# Nanobody design against a DUF2384 domain-containing protein

The target was a DUF2384 domain-containing protein from Pseudomonadota, possibly a single domain of it: MSTTPHHDDFAKVLAAALEVQPDQQRAEIFIKIEPIAAFGGRTLLQLVAEGRTDAAISYLESISSGFEG

The starting nanobody, numbered sequentially along its chain: QVQLQESGGGLVQAGGSLRLTCALSERDDNILELGWFRQPPGKEREFVASLKVAFSSTHYTDSVKGRFTISRDNAENTLYLQMNSLKTEDTAVYYCAARVIDPRRGGETHDYWGQGTQVTVSS

Backbone model:
């Protein structure tokens, strides 16, 4: 188990978010501020802080892949 | 479990317009993406348009760009497809679809489909 801060995990989430929204500023704002109803209003950043980085990435990958694959 | 019901199909002359409607049985905060597919006679079902809830982004297959518009009305819990400048090759059964995420199970997604509505474009 890693004891380091979640900075590498944020970078992974950002990489996934950029596949959905290529504008880095908009992607970062989304990760940090946007409440996600599917997660009870938590932001993706809050999911990372809770140790749920894989859920945040899966959410973004589900959006980016979409119906078109 | 969300259920989808299409309506608004019919017979229209080439160059005409139709607006398809997809009623969703319930509001579902877990919907990631809504979309329209179509199945032309004798062909496999193909993607037409989608609307991703995140960033409200839309995407269209090339053959409908500039002619079709996907939109939603959250208050009415309804998805629309506005089809303009219809061509005979747009003849198909049109299906609406929803991709839903389960956040409690690692972000697993499930697709739900309507029963379809026939659009026939005559020359």
């Amino acid at each position: 188990m890693s004891t380091t801060p979640h900075h590498d995990d944020f970078a992974k989430v950002l990489a996934a978010a950029l596949e959905v929204q290529p504008d880095q500023q908009r992607a970062e704002i989304f990760i940090k501020i946007e409440p996600i109803a599917a997660f009870g209003g938590r932001t993706l950043l809050q999911l990372v802080a809770e140790g749920r980085t894989d859920a945040a990435i899966s959410y973004l990958e589900s959006i980016s892949s979409g119906f078109e694959g | 479990q969300v259920q989808l019901q299409e309506s608004g199909g019919g017979l229209v002359q080439a160059g005409g317009s139709l607006r398809l409607t997809c009623a969703l049985s319930e509001r579902d905060d877990n919907i990631l993406e809504l979309g329209w597919f179509r199945q032309p006679p004798g062909k496999e079902r193909e993607f037409v348009a989608s609307l991703k809830v995140a960033f409200s982004s839309t995407h269209y297959t090339d053959s409908v760009k500039g002619r079709f518009t996907i939109s939603r009305d959250n208050a009415e819990n309804t998805l629309y497809l506005q089809m303009n400048s219809l061509k005979t090759e747009d003849t198909a059964v049109y299906y609406c679809a929803a991709r839903v995420i389960d956040p409690r199970r690692g972000g697993e997604t499930h697709d739900y489909w309507g029963q379809g509505t026939q659009v026939t474009v005559s020359s």

All structures and binding effects described here were computed, and none were measured.

## CDR1, CDR2 and the target's loops

The first step, D29E in the nanobody's CDR1, left predicted binding unchanged. Both aspartate and the longer glutamate rested against target loop residue A37, whose methyl side chain offers an acid no partner. The starting design remained the reference, meaning the best design so far.

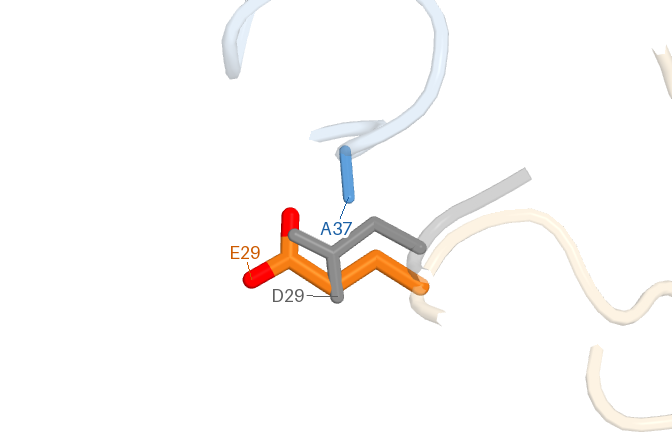
D29E beside target A37, with the old side chain in gray, the new one in orange and target residues in blue. These views use one predicted model apiece and draw its polar contacts as dashes; the text follows the consensus of the predictions, so the two can differ.

A54R in CDR2 had a neutral predicted effect. Alanine had touched target F30 and I63. Arginine kept F30, gave up I63, and formed a salt bridge with target E34 and a hydrogen bond to the backbone of P35. Elsewhere, binder S50 and F55 gained contacts while D29 lost its own. These exchanges may have cancelled out, and alanine stayed.

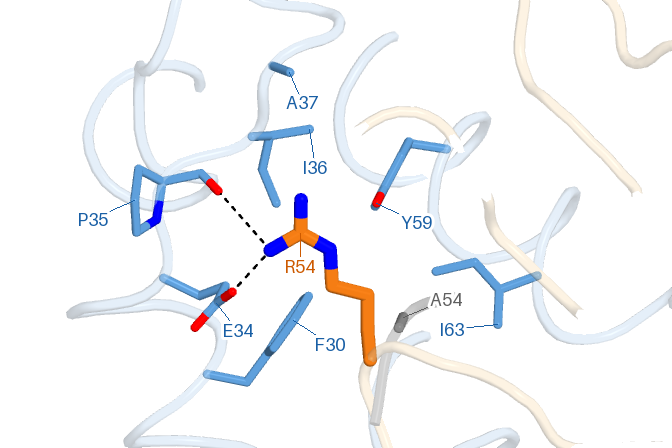
A54R with target F30, E34, P35 and I63.

With G35F in CDR1, predicted affinity fell sharply. Glycine had only grazed target F67, and the mutant could not be placed reliably on the target. A phenyl ring may have filled space that F67 needed.

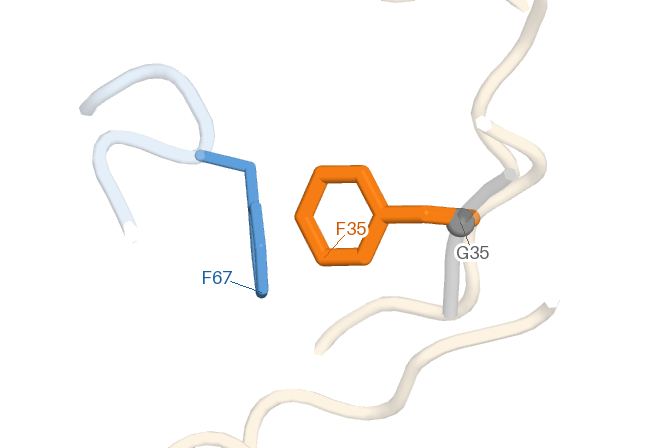
G35F near target F67.

D29V, back in CDR1, made no real difference to predicted binding. Valine lay against target A37 as aspartate had, suggesting that the negative charge contributed little.

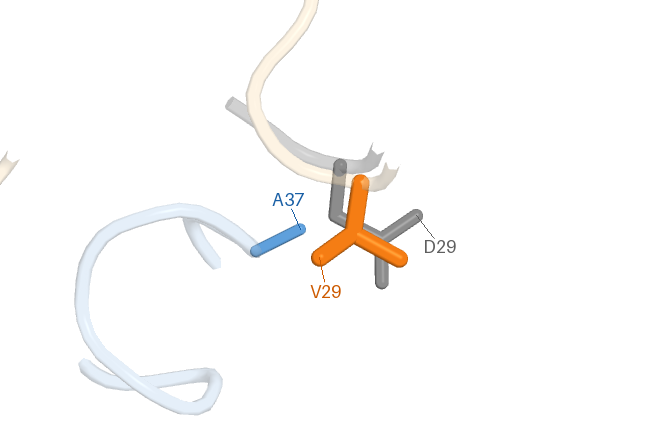
D29V beside target A37.

Predicted affinity also held steady with D29Y. Even this large aromatic side chain found only target A37. Since acidic, branched and aromatic residues all behaved alike, position 29 probably sat at a permissive edge of the interface. D29 was retained.

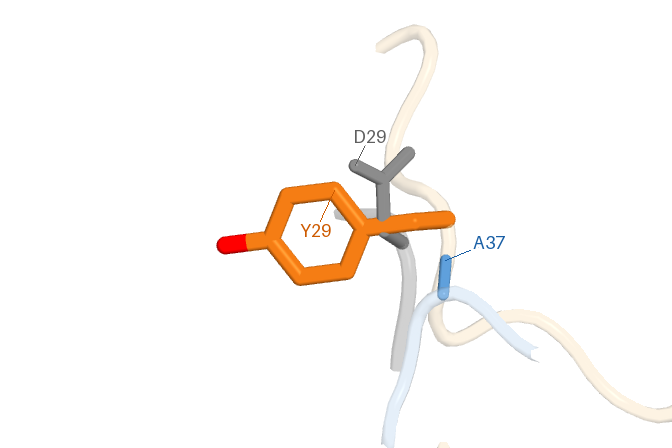
D29Y beside target A37.

E33Y, also in CDR1, was predicted to weaken binding greatly. Glutamate had lain against target G66 and F67 and hydrogen-bonded to the F67 backbone. The tyrosine mutant gave no dependable model of the complex, perhaps because a rigid ring could not reproduce that bond in the available space.

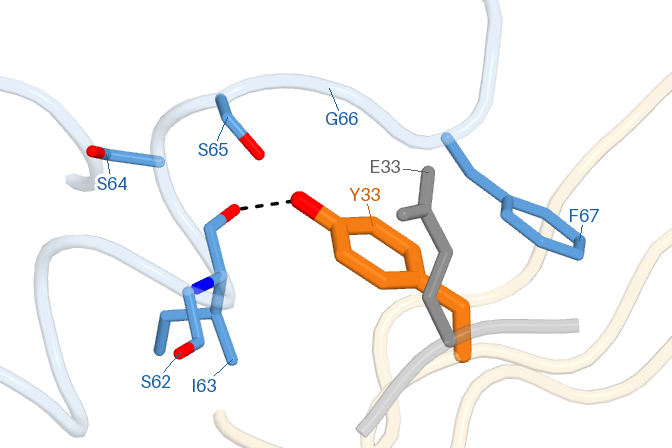
E33Y with target residues S62 through F67.

## CDR3 around target S62 and F67

The predicted effect of R99L in CDR3 was positive. Arginine had hydrogen-bonded to the backbone of target S62 and packed against G66 and F67. Leucine kept the packing without the bond, while binder E33 lost contact with target G66 and binder F47 with target E68.

Contacts alone did not explain the gain. Plausibly, a compact hydrocarbon suited the surface beside F67 better than a charged group, which is costly to remove from water. The R99L design became the reference.

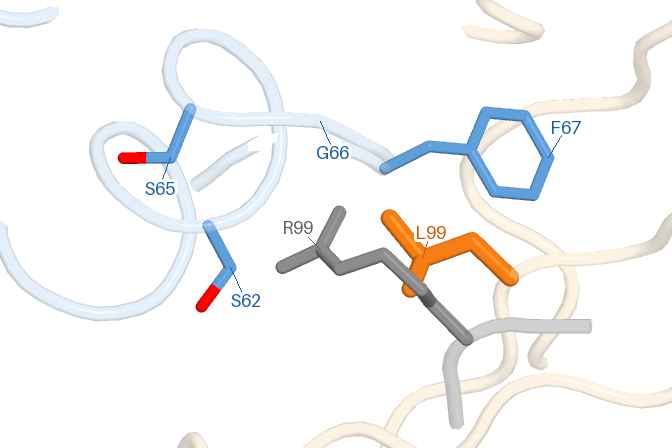
R99L with target S62, S65, G66 and F67.

Predicted binding was reduced by T109E, further along CDR3. Threonine had scarcely reached target S62, whereas glutamate packed against it and formed a hydrogen bond. However, the backbone of binder G107 lost its own bond to S62. The mutation may have traded one bond for another while partly burying a charge, and it was dropped.

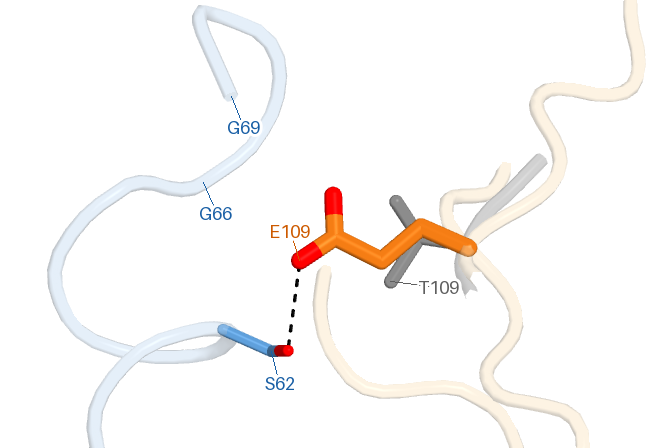
T109E with target S62, G66 and G69.

## The patch around target F30 and the S58–I63 helix

F55W in CDR2 was predicted to strengthen binding. Phenylalanine had contacted target V20, Q21 and F30. Tryptophan kept these, reached A27 and hydrogen-bonded to the backbone of R26. Binder N30 also gained a bond to the backbone of target A38. The indole's broader face and NH donor seemed to suit this largely nonpolar patch with an accessible backbone carbonyl. The reference now carried R99L and F55W.

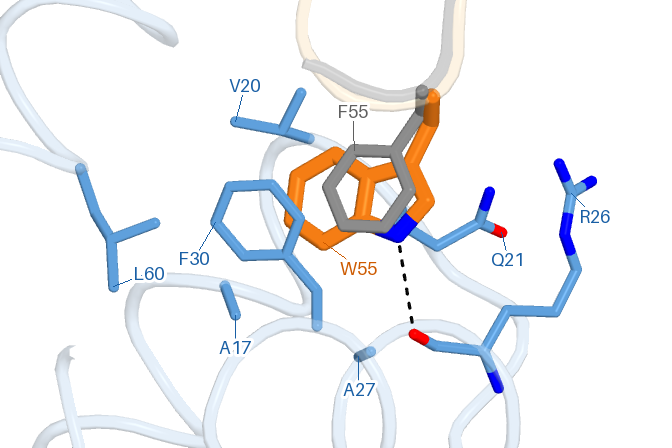
F55W with target V20, Q21, R26, A27 and F30.

L32F in CDR1 had a strongly negative predicted effect. Leucine had fitted against Y59, S62 and I63 on a target helix, but phenylalanine lost Y59. Both side chains are hydrophobic, so shape was the likely problem: a flat ring may not follow the helix surface as branched leucine did.

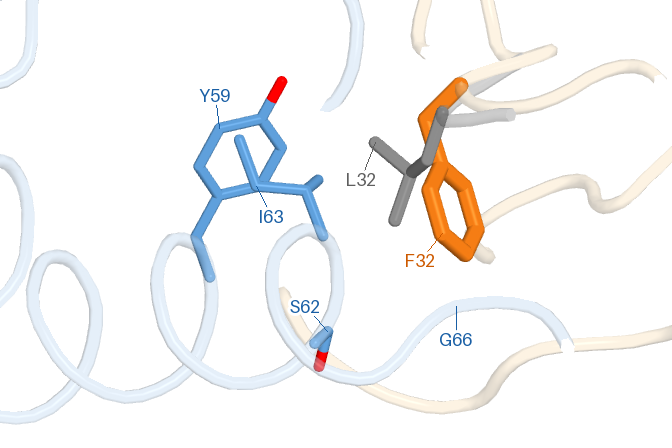
L32F with target Y59, S62, I63 and G66.

After G107T in CDR3, predicted affinity was about the same. Glycine had brushed target S58 and S62, and threonine settled against S58. A small side chain apparently fitted without adding much, so glycine stayed.

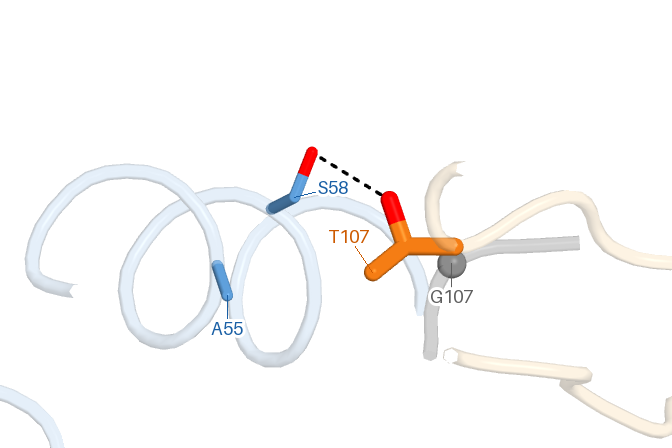
G107T near target A55 and S58.

K52W in CDR2 caused a steep fall in predicted affinity. Lysine had donated a hydrogen bond to the backbone of target I63, and no credible binding arrangement emerged for the mutant. Tryptophan probably could not deliver a donor to the same spot as the slender, flexible lysine.

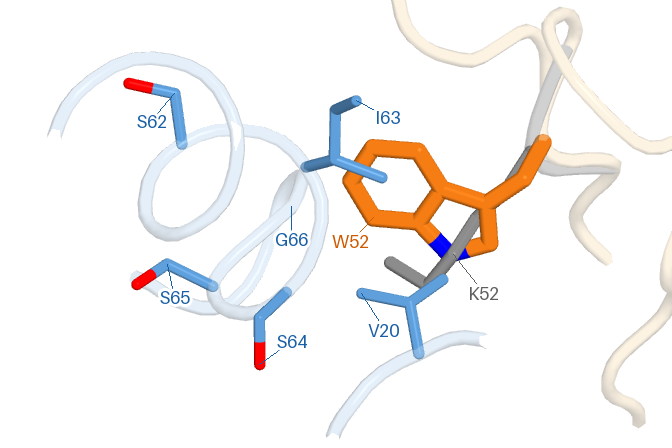
K52W overlaid on the earlier design's pose, with target V20 and S62 through G66.

## Positions facing target F67, F30 and Y59

Predicted binding was unchanged by A98V in CDR3. Alanine and valine each made only marginal contact with target F67, so the added bulk seemingly did little for the interface. Binder A54 picked up target I63, but the mutation was not kept.

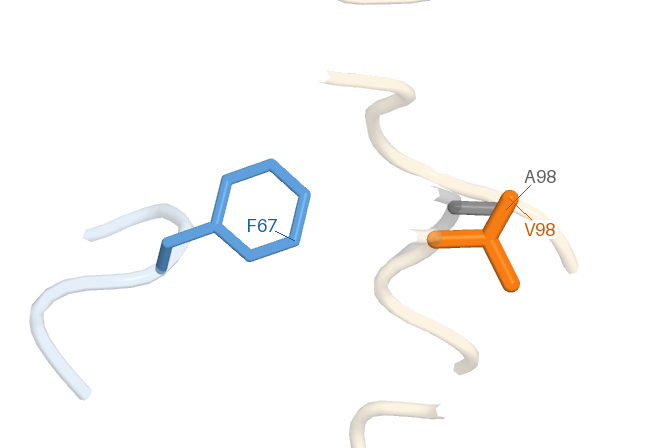
A98V near target F67.

For W55Y in CDR2, the predicted effect was large and negative. Tryptophan had covered target V20, Q21, A27 and F30 and bonded to the R26 backbone, while tyrosine yielded no trustworthy pose. Smaller size was an unlikely cause, because phenylalanine had been accommodated earlier. The hydroxyl may instead have pointed into nonpolar surroundings without a partner.

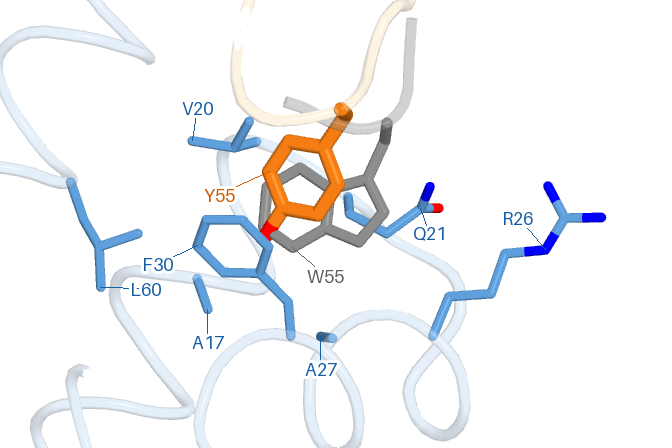
W55Y with target V20, Q21, R26, A27 and F30.

L34N in CDR1 was predicted to weaken binding. Leucine and asparagine were both nearly out of reach of target F67, and binder A54 gained contact with target I63, so the contacts gave no explanation. This position commonly faces the nanobody's core, where a polar amide could unsettle the loop. Leucine was retained.

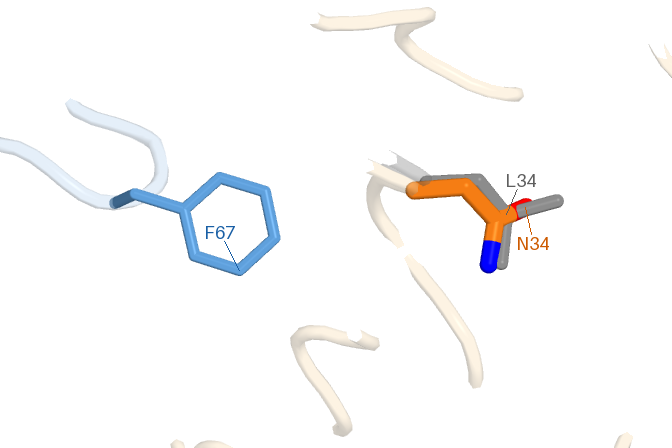
L34N near target F67.

Predicted affinity rose with I101Y in CDR3. Isoleucine had touched only target Y59. Tyrosine kept that contact and extended to S62 on the same helix and to A38 and F39 in a neighboring loop. Its broad ring probably helped by spanning the two elements, with aromatic neighbors in both. I101Y joined R99L and F55W in the reference.

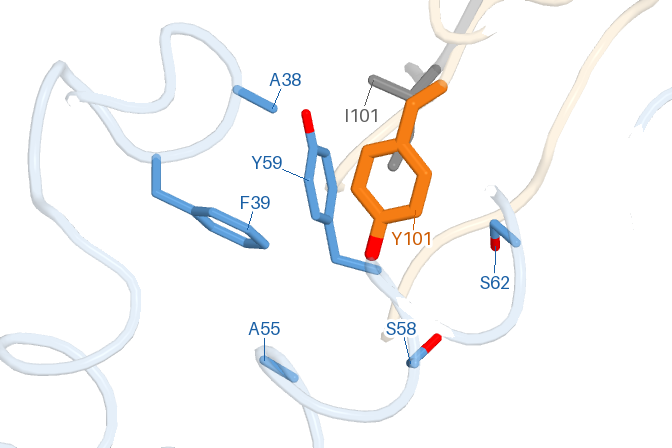
I101Y with target A38, F39, Y59 and S62.

Reverting CDR2 with W55F left predicted binding essentially unchanged. Phenylalanine still contacted target V20, Q21, R26 and F30, but lost A27 and the backbone hydrogen bond, while binder A54 gained target I63. Tryptophan's earlier advantage was therefore not evident once Y101 was present, a caution against treating that bond as essential. W55 stayed in the reference.

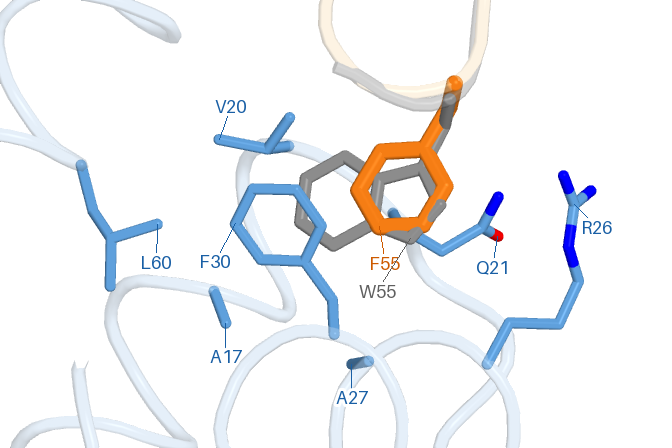
W55F with target V20, Q21, R26, A27 and F30.

L34F in CDR1 neither raised nor lowered predicted affinity appreciably. Like leucine, phenylalanine only skimmed target F67, and binder A54 again met target I63. Together with the asparagine result, this suggested that position 34 needed hydrophobic character more than a particular shape. The reference kept leucine.

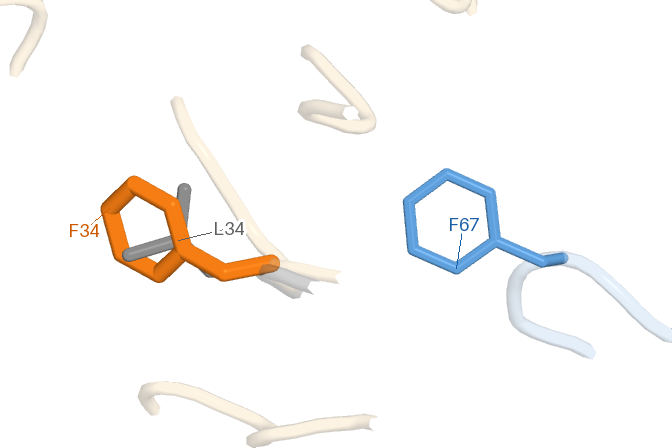
L34F near target F67.

G107L in CDR3 reduced predicted binding. Leucine had no more than glycine's glancing contact with target S58, so the contacts did not account for the loss. Threonine had been tolerated in an earlier reference, hinting that leucine's larger, wholly nonpolar side chain mattered more than the loss of glycine's flexibility. The mutation was discarded.

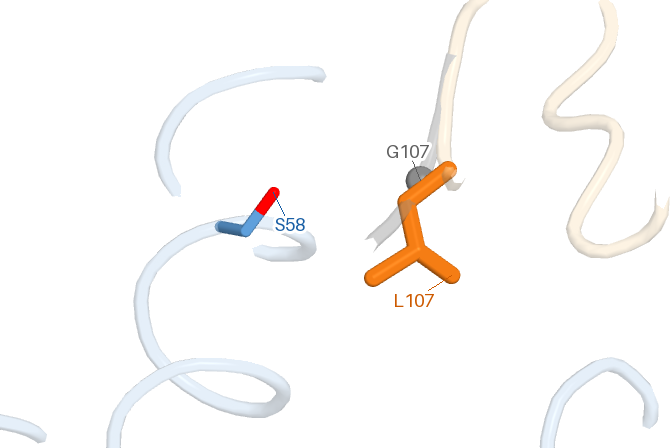
G107L near target S58.

## The whole interface

The best design carried F55W, R99L and I101Y. Its predicted binding was much improved over the start, and its interface was modelled with confidence.

Its sequence was: QVQLQESGGGLVQAGGSLRLTCALSERDDNILELGWFRQPPGKEREFVASLKVAWSSTHYTDSVKGRFTISRDNAENTLYLQMNSLKTEDTAVYYCAALVYDPRRGGETHDYWGQGTQVTVSS

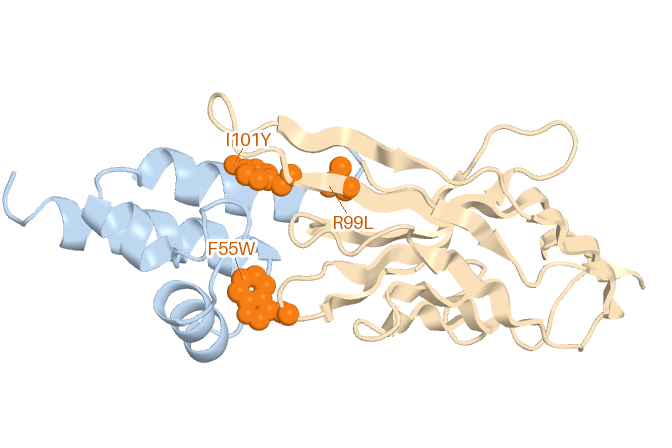
The final complex, with the target in pale blue, the nanobody in pale orange and side chains that differ from the start as orange spheres.

The predictions favored well-fitted hydrophobic or aromatic side chains at the target's main patches. Around target F30, that meant tryptophan or phenylalanine at binder position 55. Along the helix bearing target Y59, it meant leucine at 32 and tyrosine at 101, which also reached the A38–F39 loop. Beside target F67, it meant leucine at 99, with binder F37 and A97 also in contact, though never varied.

They also favored keeping binder E33 and K52, which hydrogen-bonded to the backbones of target F67 and I63. Position 34 did best with a hydrophobic residue, and 107 with glycine or threonine. Positions 29, 54 and 98 tolerated the mutations tried without benefit.

The largest predicted losses came from introducing aromatic rings at binder positions 32, 33, 35 and 52, and from tyrosine at 55. Asparagine at 34, leucine at 107 and glutamate at 109 were also disfavored. New polar contacts alone did not raise predicted affinity: the models favored fuller nonpolar packing that left the backbone bonds of E33 and K52 in place.